# Varying an antibody Fv against a Bacillus glutaredoxin domain

The starting design was an antibody Fv set against a glutaredoxin domain-containing protein from Bacillus.

Target: MKKIITVYGSDNCQFCIMLKIWLEKNGIKYAMKDVNQNDVKIEFQTYNAQGIPLIIIKDLETRTEQKIVGFNEERLKNAIIK

Starting design: VH: QVQLQESGPGLVKPSETLSLTCTVSGFSSTVVMRHWVRQAPGKGLEWLGVIISRLRTYYNTPFTSRLTISVDTSKNQFSLKLSSVTAADTAVYYCARVDDIYNIHWGQGTLVTVSS VL: EIVLTQSPDFQSVTPKEKVTITCRASQSVGNYLHWYQQKPDQSPKLLIKHASTLASGIPSRFSGSGSGTDFTLTINSLEAEDAATYYCQQNLWLPWTFGQGTKLEIK

Here is the predicted structure of the unmutated complex.
């Protein structure tokens, strides 16, 4: 299935760094949006997420969207790799 | 149930390398953050650096040229080396671990004195 | 790097009174703000994690509140054993940063 993965976070956020390492190790393509930039910060706020990283997973075949807040390896495996 | 214990020499001579090991007991995770922090006598707490998932290190700016953090997963240990020490490096050194559900576990701390 | 500014730096207090210590962050740390107690010649002890969650074994007279940039530690009925230095700490951003400390003494 084709999925588009967007990550709202920062290179100075320890949990975001963990997530990036895991995505890259598993060969997962993603777009990083830096929440320290003003336009991204406004966009990020519309999700009302409790923190970063925020992972948005869009499934192009089913036209569905899933949100994951924070790094959780098991949830990410189930949402992305399954 | 994760426990951390620092170990290493309590006395280090100036210009030598300070070397400490943090031993972790309990269940281990493959995706963890392993930190070092110190506190000089009468001073506040100072973050030194982190190794993330055994791969990436980030050092606080004053320590970039002198600090090395490494992991030995076979022994469930991680280490700090601080080169070219002076009396200003005398401190209690703490290891800390952050897991994938954001729990922070601290070691008990170990005093290292830099003196001739 | 995130600067954490505590207030006050020092306070002399009477037992049974309410004590309030504040911590202000130079930018948002969400709820990733933690409070520690340190008595003379001892290691820091975690009191409050994630702004408001009481750590295991900590008396209920301690409480924490706030999010984002403004945080408060409260001791609702001060005991003599609470004489210590208190630190806030954030761990969302690297480097980790600590407040300068607040020293409480008993009158």
């Amino acid at each position: 299935m084709k999925k588009i993965i967007t990550v709202y976070g920062s290179d100075n956020c320890q949990f975001c760094i963990m997530l990036k390492i895991w995505l890259e190790k598993n060969g997962i393509k993603y777009a990083m949006k830096d929440v320290n930039q003003n336009d991204v910060k406004i966009e990020f706020q519309t999700y009302n997420a409790q923190g970063i990283p925020l992972i948005i997973i869009k499934d192009l075949e089913t036209r569905t969207e899933q949100k994951i807040v924070g790094f959780n390896e098991e949830r990410l495996k189930n949402a992305i790799i399954k | 149930q994760v426990q951390l214990q620092e170990s290493g020499p309590g006395l280090v001579k100036p210009s030598e390398t300070l070397s400490l090991t943090c031993t972790v007991s309990g269940f281990s995770s493959t995706v963890v953050m392993r930190h070092w922090v110190r506190q000089a006598p009468g001073k506040g707490l100072e973050w030194l650096g982190v190794i993330i998932s055994r791969l990436r290190t980030y050092y606080n700016t004053p320590f970039t040229s002198r600090l090395t953090i490494s992991v030995d997963t076979s022994k469930n240990q991680f280490s700090l080396k601080l080169s070219s020490v002076t009396a200003a490096d005398t401190a209690v050194y703490y290891c800390a671990r952050v897991d994938d559900i954001y729990n922070i576990h601290w070691g008990q701390g170990t005093l290292v004195t830099v003196s001739s | 790097e995130i600067v954490l500014t505590q207030s006050p730096d020092f306070q002399s207090v009477t037992p049974k009174e309410k004590v309030t210590i504040t911590c202000r962050a130079s930018q948002s740390v969400g709820n990733y703000l933690h409070w520690y107690q340190q008595k003379p010649d001892q290691s820091p002890k975690l009191l409050i994690k994630h702004a408001s969650t009481l750590a295991s074994g900590i008396p209920s007279r301690f409480s924490g509140s706030g999010s984002g940039t403004d945080f408060t530690l409260t001791i609702n009925s001060l005991e003599a054993e609470d004489a210590a230095t208190y630190y806030c700490q954030q761990n969302l951003w690297l480097p980790w940063t600590f407040g300068q400390g607040t020293k409480l003494e008993i009158k």

Numbering is sequential along each chain. Antibody residues are labelled heavy or light, and all others are the target's. The heavy chain lay across the target's helical residues Q14, F15, I17, M18 and I21, while CDR-L3 met the adjoining loop around N12. Both chains hydrogen-bonded to Q14. All structures and binding effects here are model predictions, and experiments might show otherwise.

## 1. Heavy I52A

For the heavy I52A mutant, predicted binding was far better than at the start. The CDR-H2 isoleucine had rested on I17, M18 and I21, whereas alanine only grazed I17 and I21. However, heavy V31 now reached I21 and W22, and heavy T30 hydrogen-bonded to E73, although light W96 lost its bond to Q14. Removing bulk may have let CDR-H1 settle closer. The mutation was kept.

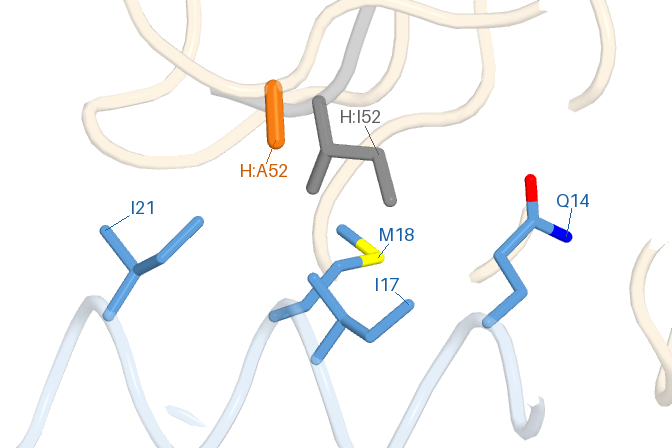
Heavy I52A, with the old side chain gray, the new one orange, and target Q14, I17, M18 and I21 blue. Here and below, any dashes link polar atoms that lie close in one sampled model; the description keeps to bonds found in a majority of the models.

## 2. Heavy R54D

Within CDR-H2, heavy R54D further increased predicted affinity. Arginine had held no stable contact, while aspartate lay against I21, which heavy R56 stopped touching. The arginine had been near K25 in the starting design, so reversing the charge may have suited that positive neighbourhood. This mutation was also carried forward.

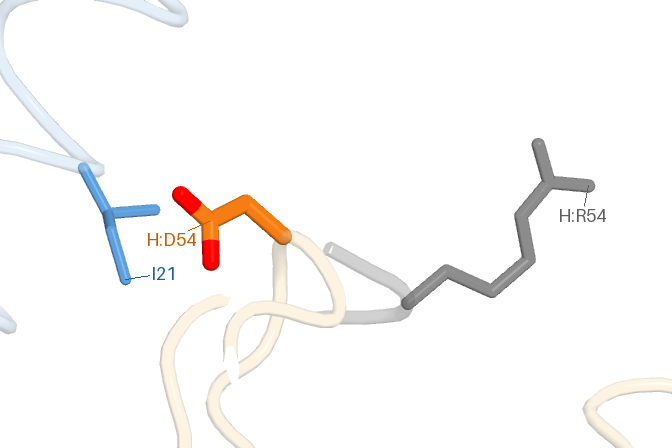
Heavy R54D beside target I21, with the old binder overlaid on the new pose.

## 3. Heavy H35F

Heavy H35F was predicted to make a far looser binder than the best design so far. The CDR-H1 histidine had hydrogen-bonded to Q14, but phenylalanine, with no polar ring atoms, found no lasting contact. Heavy M33 and heavy V98 also lost packing. New hydrogen bonds from heavy D100 and light W96 apparently could not compensate, and histidine stayed.

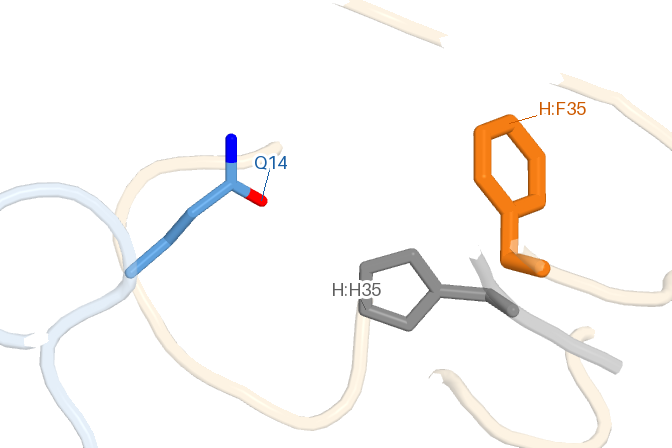
Heavy H35F with target Q14.

## 4. Heavy D100M

With heavy D100M, the modelled interface bound about as well as before. The CDR-H3 aspartate had touched F71 while sitting near the negative E73. Methionine removed that charge and contacted W22, F71 and E73, but heavy V31 lost F71. The gains and loss may have cancelled, and the mutation was set aside.

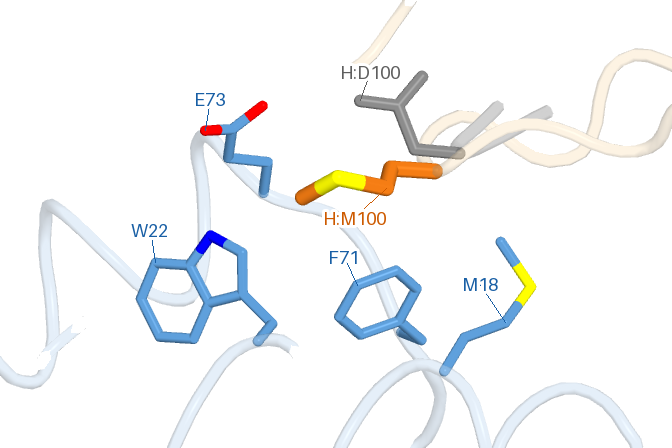
Heavy D100M among target M18, W22, F71 and E73.

## 5. Heavy M33V

In CDR-H1, heavy M33V decreased computed affinity. Methionine had spanned Q14, I17 and M18. The shorter valine missed I17, and heavy Y58 lost that residue too, although light W96 regained its bond to Q14. Reach along the helix seemed to matter, and methionine remained.

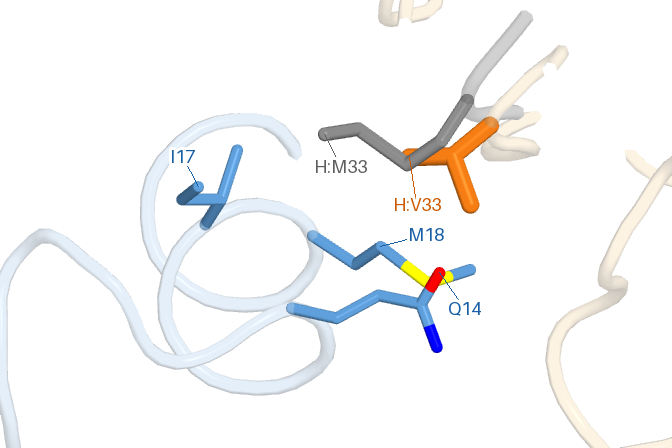
Heavy M33V with target Q14, I17 and M18.

## 6. Light W96H

Light W96H left predicted binding neither tighter nor looser. The CDR-L3 tryptophan had only brushed Q14, while the smaller histidine packed against it. That closer contact brought no evident benefit, and tryptophan was retained.

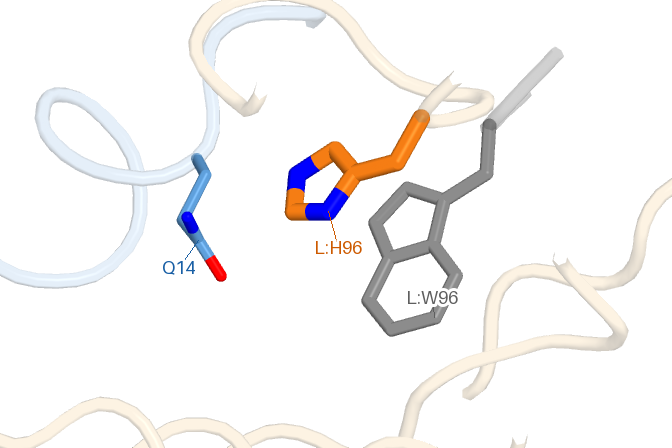
Light W96H beside target Q14.

## 7. Heavy D54V

For heavy D54V, the interface was predicted to bind worse. Valine did not maintain the aspartate's contact with I21, which heavy R56 took up again. Losing either that contact or the negative charge could explain the decline. Aspartate stayed.

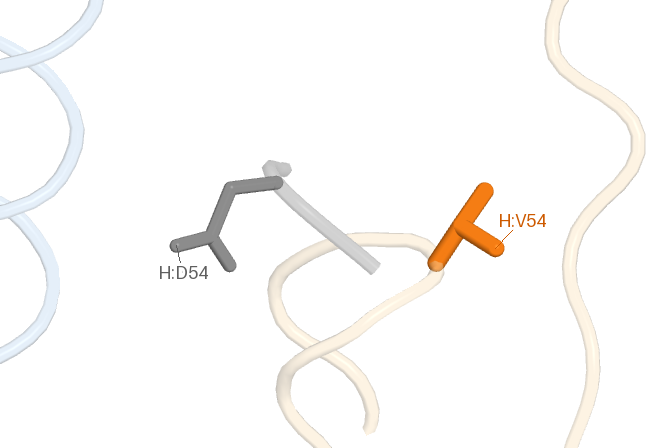
Heavy D54V, with the old binder overlaid on the new pose and no target residue near enough to draw.

## 8. Light Y32M

Within CDR-L1, light Y32M did not appreciably alter expected affinity. Tyrosine and methionine both leaned on F15, suggesting that a flexible hydrophobic side chain could stand in for the aromatic ring. The mutation was not adopted.

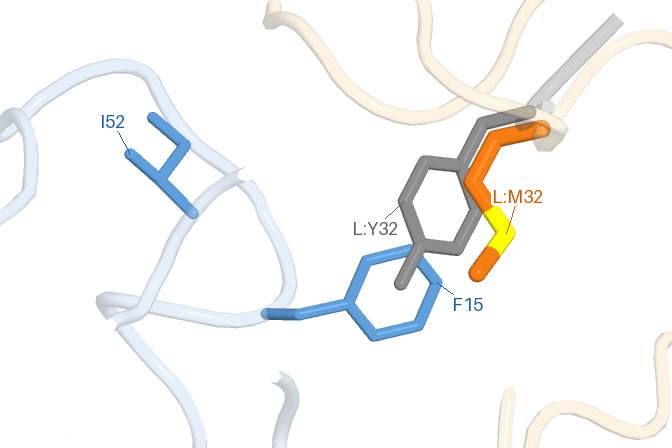
Light Y32M with target F15 and I52.

## 9. Heavy M33I

Heavy M33I gave a far looser predicted binder than the best design so far. Of methionine's partners Q14, I17 and M18, isoleucine held only M18. Heavy V98 also lost F15, while light W96 bonded to Q14. Like valine, isoleucine branches close to the backbone and probably could not follow methionine's extended path. The mutation was dropped.

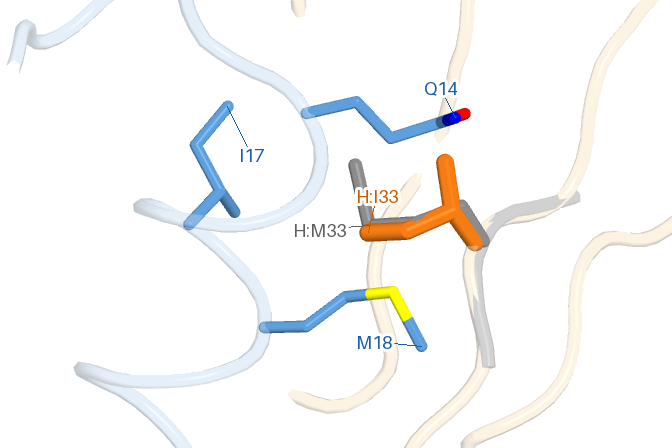
Heavy M33I with target Q14, I17 and M18.

## 10. Light L92F

The light L92F mutant showed essentially unchanged computed binding. This CDR-L3 position kept its backbone hydrogen bond with Q14, and the new ring added packing against C13, F15 and target I52. Meanwhile, heavy V98 lost F15 and light W93 lost S10, perhaps offsetting the gain. Leucine remained.

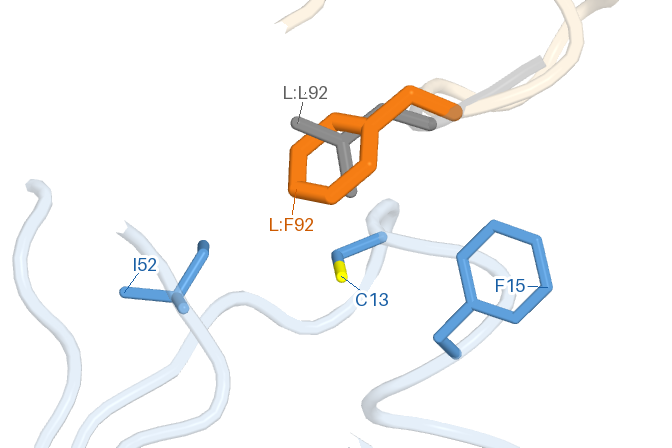
Light L92F among target C13, F15 and I52.

## 11. Heavy V98W

In CDR-H3, heavy V98W lowered predicted affinity. Valine had touched both Q14 and F15, but tryptophan kept only F15, even as heavy I101 gained G70. The large ring may have fitted poorly beside Q14, and valine was retained.

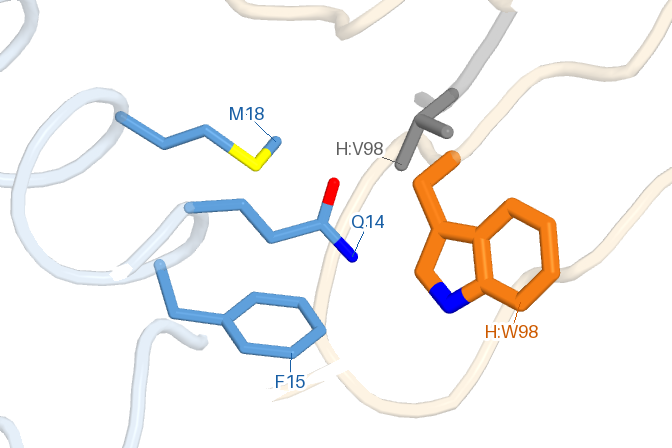
Heavy V98W with target Q14, F15 and M18.

## 12. Heavy D54M

Heavy D54M made the modelled binding looser. Aspartate had sat against I21, which methionine scarcely reached. With valine also unfavorable, this position seemed to prefer a small acidic group to a hydrophobic one, despite its nonpolar neighbour. Aspartate again stayed.

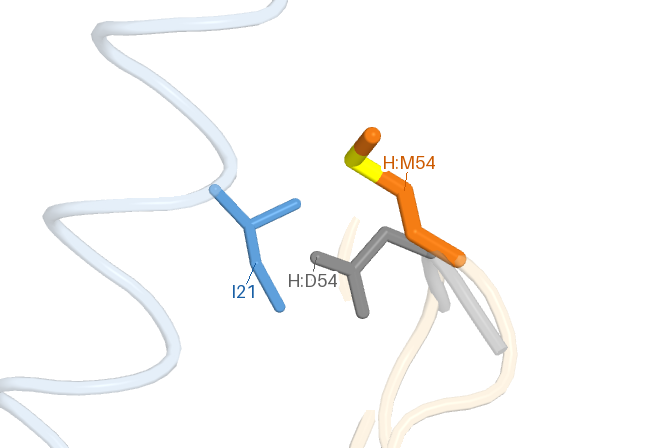
Heavy D54M beside target I21.

## 13. Heavy T30D

For heavy T30D, the predicted interface bound better. In the best design so far, this CDR-H1 threonine had hydrogen-bonded to K25. Aspartate rested against that lysine instead. Attraction between opposite charges plausibly helped, although no salt bridge was seen. The mutation was carried forward.

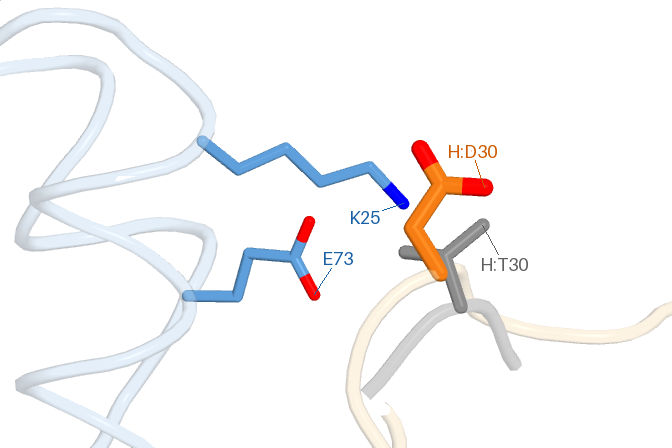
Heavy T30D with target K25 and E73.

## 14. Heavy S53I

Within CDR-H2, heavy S53I sharply decreased computed affinity. Isoleucine pressed against I21, which serine had only skimmed. However, heavy V31 lost I21, heavy V98 lost M18, and heavy I101 lost its backbone hydrogen bond with F71. Heavy Y102 picked up F15 and F71, but heavy D100 came near the like-charged E73. The added bulk apparently shifted the neighbouring loops, and serine was kept.

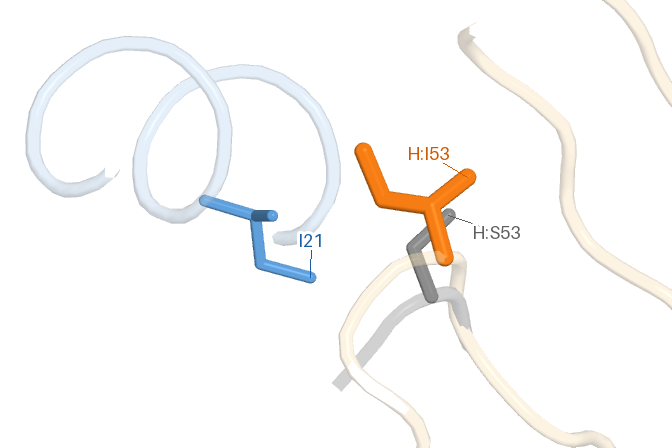
Heavy S53I beside target I21.

## 15. Light W96Y

Light W96Y was predicted to yield a looser binder than the best design so far. Tyrosine preserved tryptophan's packing against Q14 and added a hydrogen bond, so the local contacts did not explain the result. Elsewhere, heavy D30 approached E73, possibly introducing repulsion. Tryptophan remained.

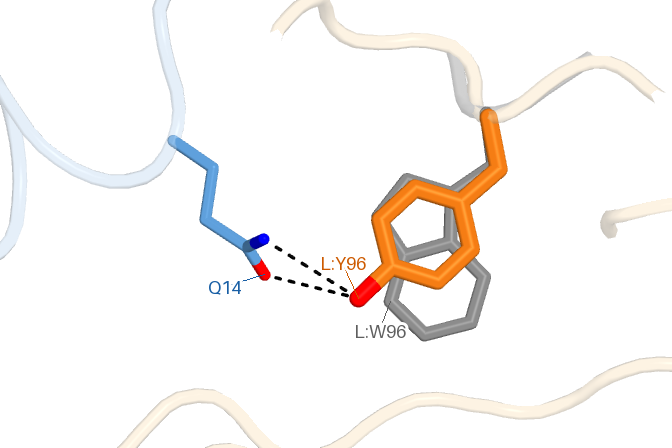
Light W96Y with target Q14.

## What this target wants from a binder

The best design overall combined heavy T30D/I52A/R54D and was predicted to bind far better than the start, with a confidently modelled interface.

Final design: VH: QVQLQESGPGLVKPSETLSLTCTVSGFSSDVVMRHWVRQAPGKGLEWLGVIASDLRTYYNTPFTSRLTISVDTSKNQFSLKLSSVTAADTAVYYCARVDDIYNIHWGQGTLVTVSS VL: EIVLTQSPDFQSVTPKEKVTITCRASQSVGNYLHWYQQKPDQSPKLLIKHASTLASGIPSRFSGSGSGTDFTLTINSLEAEDAATYYCQQNLWLPWTFGQGTKLEIK

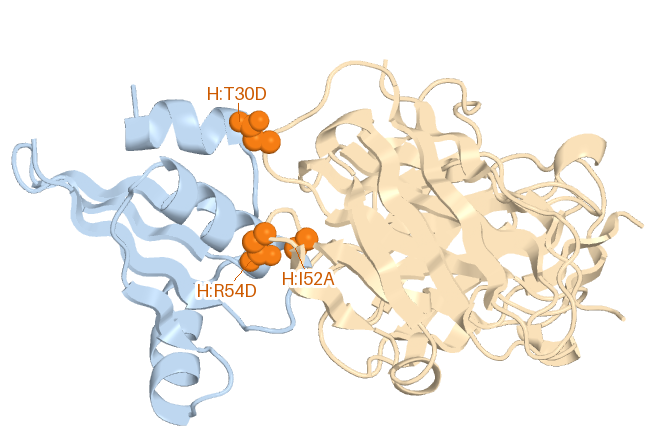
The final complex, with the target pale blue, the binder pale orange, and side chains that differ from the start as orange spheres.

The predictions favor surrounding Q14 with hydrogen bonds from heavy H35 and the backbones of light N91 and light L92, while light W93 covers the adjoining loop. The target's hydrophobic face is best served by a long, unbranched methionine at heavy 33 and compact valines at heavy 31 and 98, with heavy I101 bonding to the backbone of F71.

They also favor small side chains at heavy 52 and 53, and aspartates at heavy 30 and 54, toward K25 and I21. Light 32 tolerated methionine, light 92 phenylalanine and heavy 100 methionine, all without gain, while light 96 accepted histidine but fared worse with tyrosine. The predictions argue against phenylalanine at heavy 35, branching near the backbone at heavy 33, hydrophobic or positive side chains at heavy 54, and extra bulk at heavy 52, 53 or 98.